# Fitting a helical minibinder to an AsnC-type protein

A surface that mixes greasy side chains, exposed backbone and charges poses a chemical problem: a binder must cover the nonpolar parts without stranding the polar groups that lose their water. The target here, an HTH AsnC-type domain-containing protein from Candidatus Altarchaeales, offered such a site.

Target sequence, possibly one domain of the protein: MAKQTKTNTKTTGNNTNDVEGKILKILEENARVSDETIADMVEISKNEVKKTIDDLKNNGIIMGFKSIINWKKLNKEKISSILQIKVIPQEREGFAKFCKEISMDSRVKDVFVVTGDYDVHIYIEAENMDEISEFVTAKIATKKGVIGTNTHIVMKEFKRNGAKLFEEENKREIISI

Starting 78-residue minibinder: SRLERFKEELREKFSKAKTESEVMDLYNYVFLQAPKFTKEERKEILEVTKEAVKKAGFGESESFDDFVRVMRVIIRNS

Co-folded model of the target and the binder:
Amino acid sequence: MAKQTKTNTKTTGNNTNDVEGKILKILEENARVSDETIADMVEISKNEVKKTIDDLKNNGIIMGFKSIINWKKLNKEKISSILQIKVIPQEREGFAKFCKEISMDSRVKDVFVVTGDYDVHIYIEAENMDEISEFVTAKIATKKGVIGTNTHIVMKEFKRNGAKLFEEENKREIISI
Amino acid sequence: SRLERFKEELREKFSKAKTESEVMDLYNYVFLQAPKFTKEERKEILEVTKEAVKKAGFGESESFDDFVRVMRVIIRNS
């Protein structure tokens, strides 16, 4: 029994080996596409699309859907910061315990273990600088193994998760210096 | 006062800045010091910084406009 083909792709007339992959690609570009439109694009029934998406959510392949909002246009910007953390790995867990604990704060939007001069990169969005300062001093610097922090304030955000946060004029964009 | 000393510190530091990169480092310094000051003091800090950046020759850059916008958010949300 072939594990990679246990979906029995040989028995469905319009089933390719990667209908799930096609659905995921469509949703990755626009999660608001209707099940009916997806069904037409990948040539299966709407009910099969719905079941496939539900299964992908239930087994943790689709982890969620989020809107990408340019709050600057509404004059409702938050303060965004990139934190670089130097941390001594804790024995067998490496950085994982530290990163998982940090991930529990709803203001934290991204956490990465990275290569280079620092070990963990954190992207945080907060209402004000006081929250960022408190987060660094009370929640990061107090954790076991933290030996250094470096805080950057985001001056301008051009792209987030693949979405451009600026508009281009397609008729007459002029690049002159 | 602590505010007046900080304002003079900013004037001095920006007067020595020769590159955009040095100015960007100073913007970050201003942001990180802001929690030490009240909302009204932050407004004075913004005005002193704008004056110092313009005097240093960096008042026409996009980064200057971005700095002013972010400081206004910091002031508004304090």
């Amino acid at each position: 029994m072939a594990k990679q083909t246990k979906t029995n792709t040989k028995t469905t007339g319009n089933n390719t080996n990667d209908v799930e992959g096609k659905i995921l690609k469509i949703l990755e570009e626009n999660a608001r596409v209707s099940d009916e439109t997806i069904a037409d694009m990948v040539e299966i029934s709407k009910n099969e699309v719905k079941k496939t998406i539900d299964d992908l959510k239930n087994n943790g392949i689709i982890m969620g859907f989020k809107s990408i909002i340019n709050w600057k246009k509404l004059n409702k910007e938050k303060i965004s910061s990139i934190l670089q953390i130097k941390v001594i790995p804790q024995e067998r867990e490496g950085f994982a315990k530290f990163c998982k604990e940090i991930s529990m704060d709803s203001r934290v939007k991204d956490v990465f273990v990275v290569t280079g001069d620092y070990d963990v990169h954190i992207y945080i969005e907060a209402e004000n600088m006081d929250e960022i300062s408190e987060f660094v001093t009370a929640k990061i610097a107090t954790k076991k193994g933290v030996i250094g922090t470096n805080t950057h304030i985001v001056m301008k955000e051009f792209k987030r998760n693949g979405a451009k946060l600026f508009e281009e004029e397609n008729k007459r964009e002029i690049i002159s210096i | 006062s602590r505010l007046e000393r900080f304002k003079e510190e900013l004037r001095e530091k920006f007067s020595k800045a020769k590159t955009e990169s040095e100015v960007m480092d100073l913007y970050n310094y201003v942001f990180l010091q802001a929690p030490k000051f009240t909302k009204e003091e932050r407004k004075e800090i913004l005005e002193v910084t704008k004056e110092a950046v313009k005097k240093a020759g960096f008042g026409e850059s996009e980064s200057f406009d971005d700095f002013v916008r972010v400081m206004r958010v910091i002031i508004r949300n304090s």

Every structure and outcome below was computed by a model, and nothing was measured in a lab.

Initially, the binder's second helix lay against the target's Thr151, Ile153 and Met155 and reached across to Met129. Its third helix supplied a salt bridge, and its fourth met the target around Glu77, Ile79, Asn128 and Lys156. Each variant was made from the template, meaning the best design so far, and compared with it.

## 1. Positions 6, 34 and 73

Leucine in place of Phe6, leucine in place of Ala34 and isoleucine in place of Val73 left predicted affinity about the same. Positions 6 and 34 had no steady target contact before or after, and position 73 still rested on the target's Glu77 and Ile79. Binder Asn28 lost its hydrogen bond to target Ile153 without evident net cost. The template stayed.

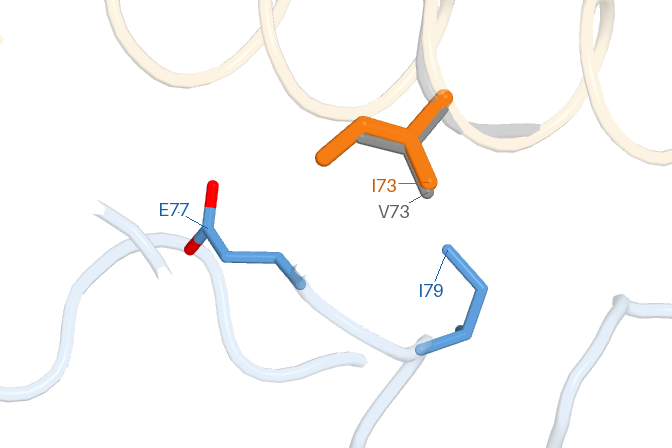
Isoleucine (orange) in place of Val73 (gray), with the target's Glu77 and Ile79 in blue. Dashes in these pictures mark polar contacts in a single prediction; the text counts only contacts that most of the models share.

## 2. Position 73

Alone, isoleucine in place of Val73 performed like the template in silico and was not kept. Both branched side chains lay against the target's Glu77 and Ile79, so the extra carbon found no new partner.

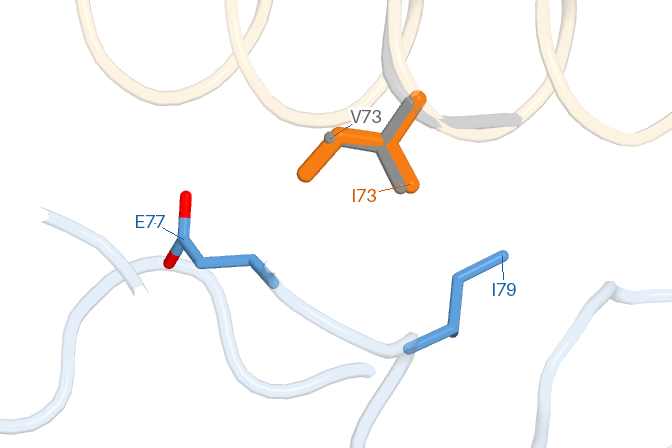
Isoleucine in place of Val73, beside target Glu77 and Ile79.

## 3. Position 34

With leucine in place of Ala34, the design was predicted to bind about as well as before. Neither residue steadily touched the target, which probably explains the indifference. Alanine stayed.

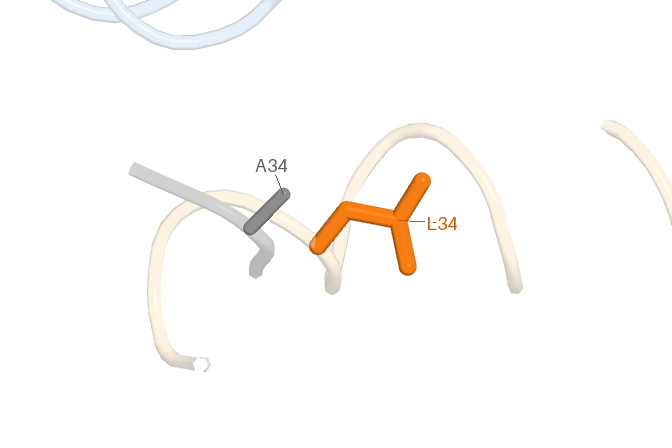
Leucine in place of Ala34, with no target residue near enough to draw.

## 4. Position 35

Valine in place of Pro35 made no real difference to predicted affinity. Valine covered the target's Met129 and Ser133 as proline had, suggesting that a compact nonpolar side chain sufficed, with or without the ring. Proline was retained.

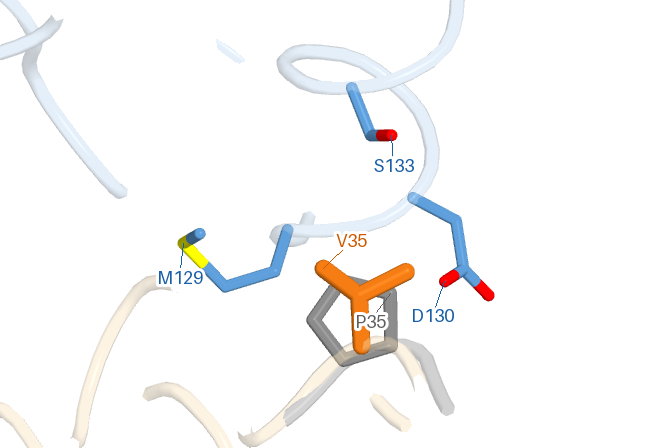
Valine in place of Pro35, near target Met129, Asp130 and Ser133.

## 5. Positions 31, 42 and 66

A variant with valine in place of Phe31, asparagine in place of Arg42 and asparagine in place of Asp66 was less likely to bind, by the model, and was dropped. In the template, Phe31 covered the target's Ile153 and Met155, while binder Arg42 and Asp66 formed salt bridges with target Asp130 and Lys156, respectively. The variant could not be placed reliably. Shrinking the ring or removing either charge could have been responsible.

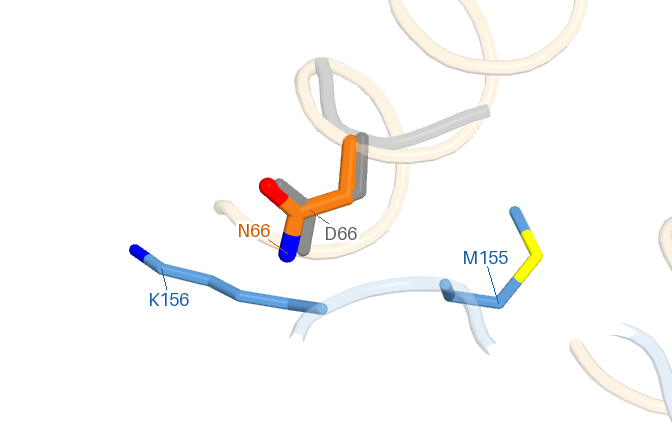
Asparagine in place of Asp66, with target Met155 and Lys156.

## 6. Position 28

Threonine in place of Asn28 made predicted affinity far lower. The asparagine had hydrogen-bonded to the target backbone at Thr151 and Ile153, whereas the variant had no dependable bound arrangement. An amide can donate and accept hydrogen bonds along a strand, and the shorter, branched threonine probably could not match that geometry. Asparagine stayed.

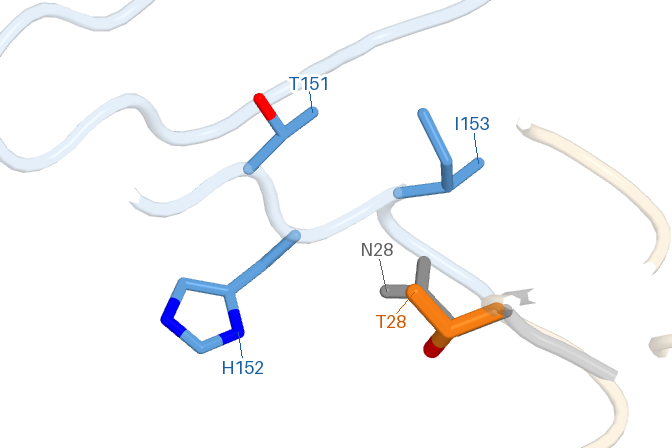
Threonine in place of Asn28, alongside target Thr151, His152 and Ile153.

## 7. Positions 62, 66 and 67

Combining glutamine in place of Glu62, glutamate in place of Asp66 and arginine in place of Phe67 gave a variant that underperformed badly in silico and was discarded. Binder Asp66 had paired with target Lys156, while binder Glu62 and Phe67 only grazed target Lys156 and Met155. The new contacts were too uncertain to read. Arginine may have disturbed the binder's own packing, but no swap was isolated.

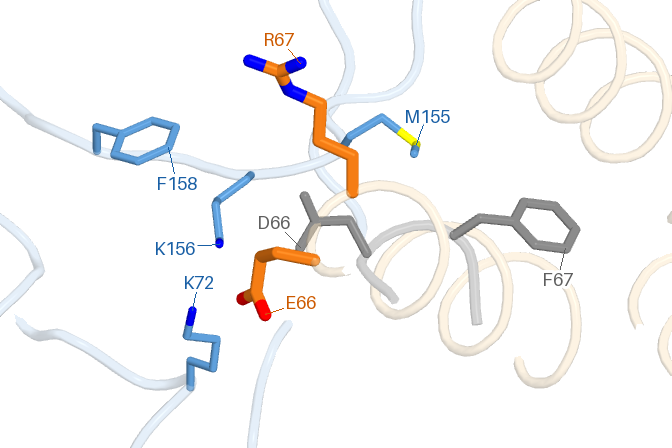
Arginine in place of Phe67 and glutamate in place of Asp66, overlaid on the template's pose, with target Lys72, Met155, Lys156 and Phe158.

## 8. Position 74

With aspartate in place of Ile74, the design was predicted to bind far better, and it became the template. Isoleucine had leaned on the target's Ile79 and Met129. Aspartate stayed against Met129 and added a hydrogen bond to its backbone, while binder Phe31 and Ala34 also gained contact with that methionine.

Target Met129 lies where a loop turns into a helix, and backbone NH groups at such places often lack partners. A carboxylate plausibly satisfied one, outweighing repulsion from the target's nearby Asp130.

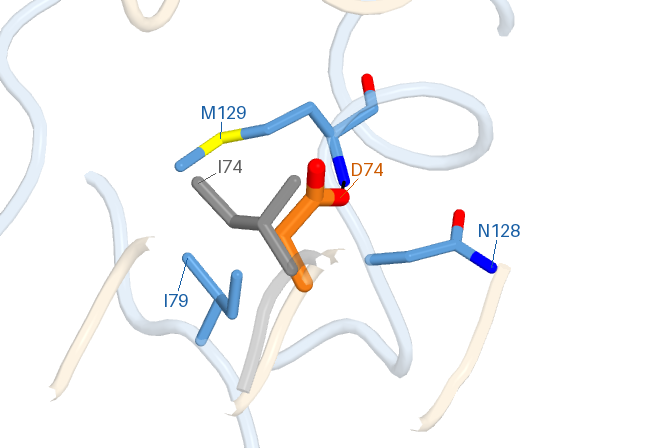
Aspartate in place of Ile74, with target Ile79, Asn128 and Met129.

## 9. Positions 67, 69 and 76

Predicted affinity was lower with methionine in place of Phe67, aspartate in place of Arg69 and glutamine in place of Arg76, so none was kept. Position 69 gained a salt bridge to target Lys72 but gave up one to target Glu77, along with a hydrogen bond to the target's Met155 backbone. Position 76 lost its bond to target Asn75, and position 67 remained marginal. The new charge pair apparently did not repay these losses.

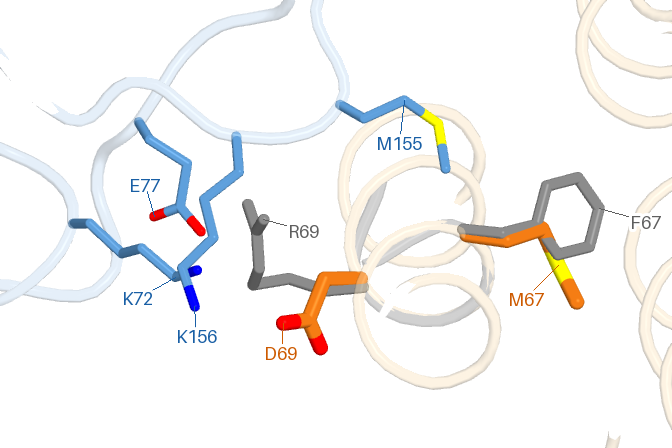
Aspartate in place of Arg69 and methionine in place of Phe67, with target Lys72, Glu77, Met155 and Lys156.

## 10. Position 73

On the Asp74 template, isoleucine in place of Val73 left the design about as likely to bind, by the model. The side chain still met the target's Glu77 and Ile79 but no longer its Lys78. Nearby, binder Val70 gained contact with target Ile79, and binder Arg69 lost its packing against target Glu77. These shifts seemed to cancel, and valine stayed.

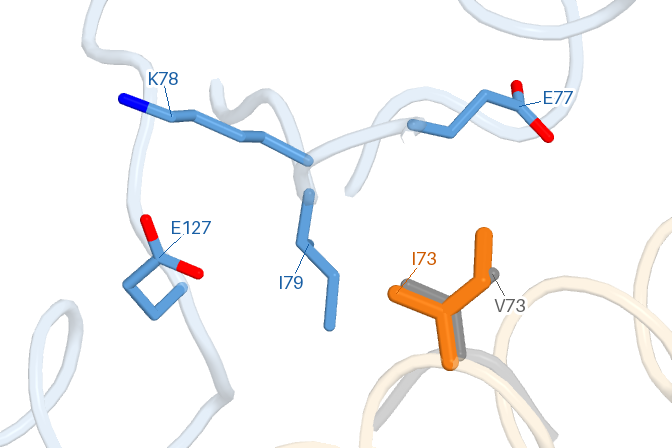
Isoleucine in place of Val73, among target Glu77, Lys78, Ile79 and Glu127.

## 11. Positions 31, 32 and 74

Methionine in place of Phe31, arginine in place of Leu32 and methionine in place of Asp74 gave a design predicted to bind far worse, which was set aside. Binder Phe31 and Leu32 had together covered the target's Met129, Thr151, Ile153 and Met155. No trustworthy complex emerged for the variant. Methionine cannot reproduce aspartate's backbone bond, and arginine brought charge to a largely nonpolar patch, so several causes were plausible.

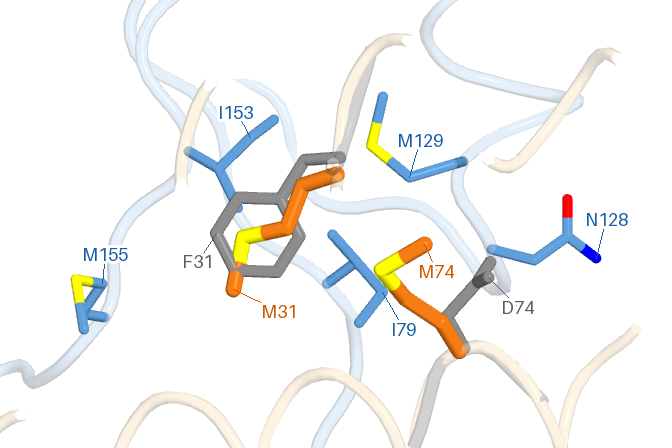
Methionines in place of Asp74 and Phe31, with target Ile79, Asn128, Met129, Ile153 and Met155.

## 12. Positions 31, 32 and 74

Valine in place of Phe31, threonine in place of Leu32 and asparagine in place of Asp74 sharply lowered predicted affinity and were not adopted. Asparagine preserved the bond to the target's Met129 backbone, but the smaller residues at 31 and 32 lost target Met155 and Thr151, respectively. Binder Met24, Asn28 and Ala34 lost contacts too. The second helix appeared to have loosened, though removing the charge at 74 may also have mattered.

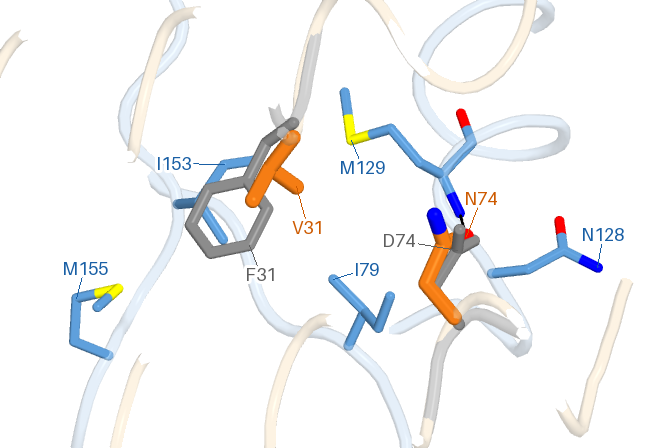
Asparagine in place of Asp74 and valine in place of Phe31, with target Ile79, Asn128, Met129, Ile153 and Met155.

## 13. Positions 35, 66 and 78

With arginine in place of Pro35, valine in place of Asp66 and tyrosine in place of Ser78, the design was far less likely to bind, by the model. Binder Pro35 had nestled against the target's Met129, Asp130 and Ser133, binder Asp66 had met target Met155 and Lys156, and the terminal serine was peripheral. Crowding by arginine was one possibility, but without a reliable placement the contacts could not settle it. The template stood.

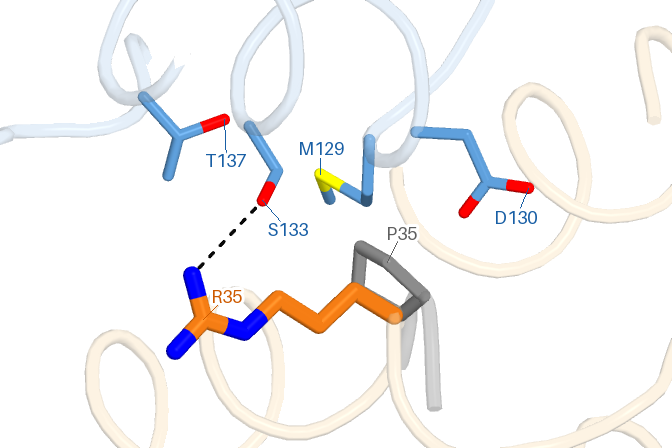
Arginine in place of Pro35, near target Met129, Asp130, Ser133 and Thr137.

## 14. Positions 32, 73 and 77

The variant carrying valine in place of Leu32, lysine in place of Val73 and aspartate in place of Asn77 underperformed by a wide margin in silico and was dropped. Valine lost target Ile153 and only brushed target Thr151. Lysine gained a hydrogen bond to the target's Glu127 backbone, while binder position 77 lost its own and put a negative charge near that glutamate. Thinner packing and repulsion may both have contributed.

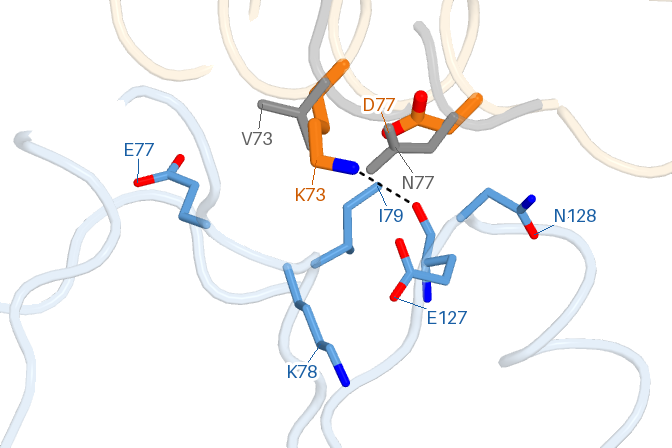
Lysine in place of Val73 and aspartate in place of Asn77, with target Glu77, Lys78, Ile79, Glu127 and Asn128.

## 15. Positions 34, 70 and 73

The variant with leucine in place of Ala34, leucine in place of Val70 and isoleucine in place of Val73 outperformed the template in silico and replaced it. Binder Val70 had merely skimmed several target residues, whereas leucine settled against target Met155. Position 34 stayed on target Met129, and position 73 on target Glu77 and Ile79. Binder Phe31, Leu32 and Pro35 each shed a contact.

Better filling at 70 is a reasonable guess, since the swap at 73 was neutral alone. However, Leu34 was tested alone only before that position reached the target, so the credit belongs to the combination.

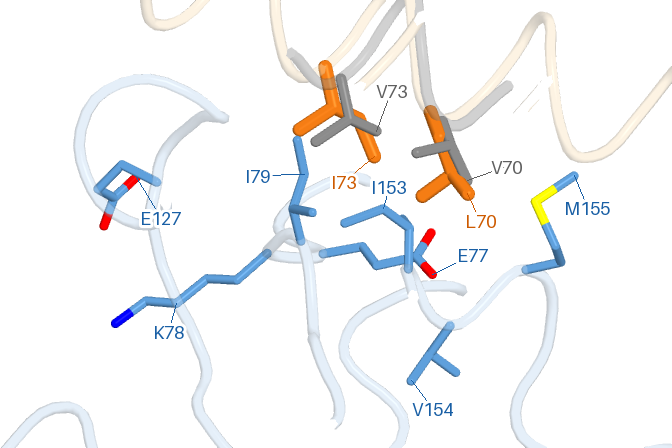
Isoleucine in place of Val73 and leucine in place of Val70, with target residues including Glu77, Ile79, Ile153 and Met155.

## 16. Position 32

With tyrosine in place of Leu32, the design was predicted to bind worse. Leucine had rested on target Thr151, while tyrosine lost that contact and only glanced off target Met129. The larger, rigid ring probably fitted poorly against the strand, and leucine stayed.

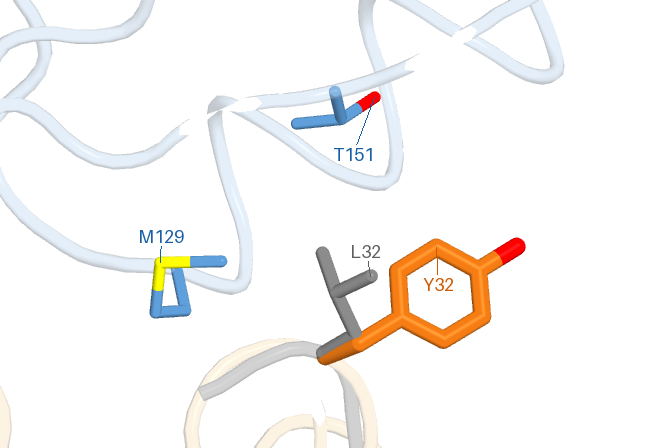
Tyrosine in place of Leu32, with target Met129 and Thr151.

## What this target wants

The best design was variant 15, which carried Leu34, Leu70, Ile73 and Asp74. Its interface was modelled with confidence, and its predicted affinity was far higher than the starting design's.

Final sequence: SRLERFKEELREKFSKAKTESEVMDLYNYVFLQLPKFTKEERKEILEVTKEAVKKAGFGESESFDDFVRLMRIDIRNS

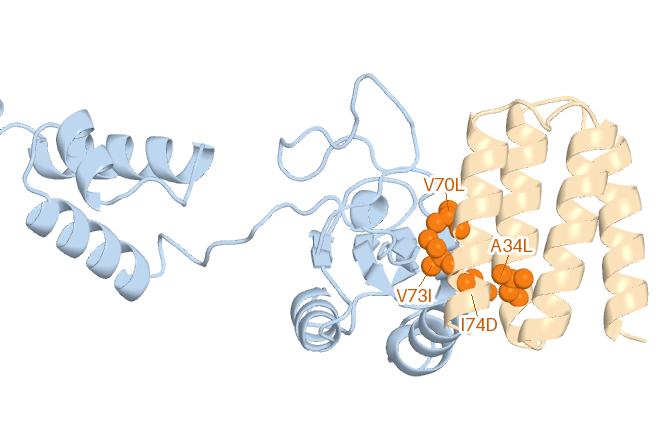
The final complex, with the target pale blue, the binder pale orange and side chains that differ from the start as orange spheres.

The predictions favor two polar anchors on the target's backbone: binder Asn28 at target Thr151, and binder Asp74 at target Met129. Single swaps support both, as they support leucine over tyrosine at binder position 32.

Around these anchors, the predictions favor nonpolar cover for the target's Met129, Ile153 and Met155, supplied by binder Phe31, Leu34 and Leu70, although that evidence came from combined swaps. Position 35 accepted proline or valine, and position 73 valine or isoleucine.

More tentatively, they favor keeping binder Arg42, Asp66 and Arg69 opposite target Asp130, Lys156 and Glu77, respectively, and a neutral amide at binder position 77. They argue against threonine at 28 and, with the same caution about combined swaps, against shrinking 31 or 32 or placing long positive side chains at 32, 35, 67 or 73.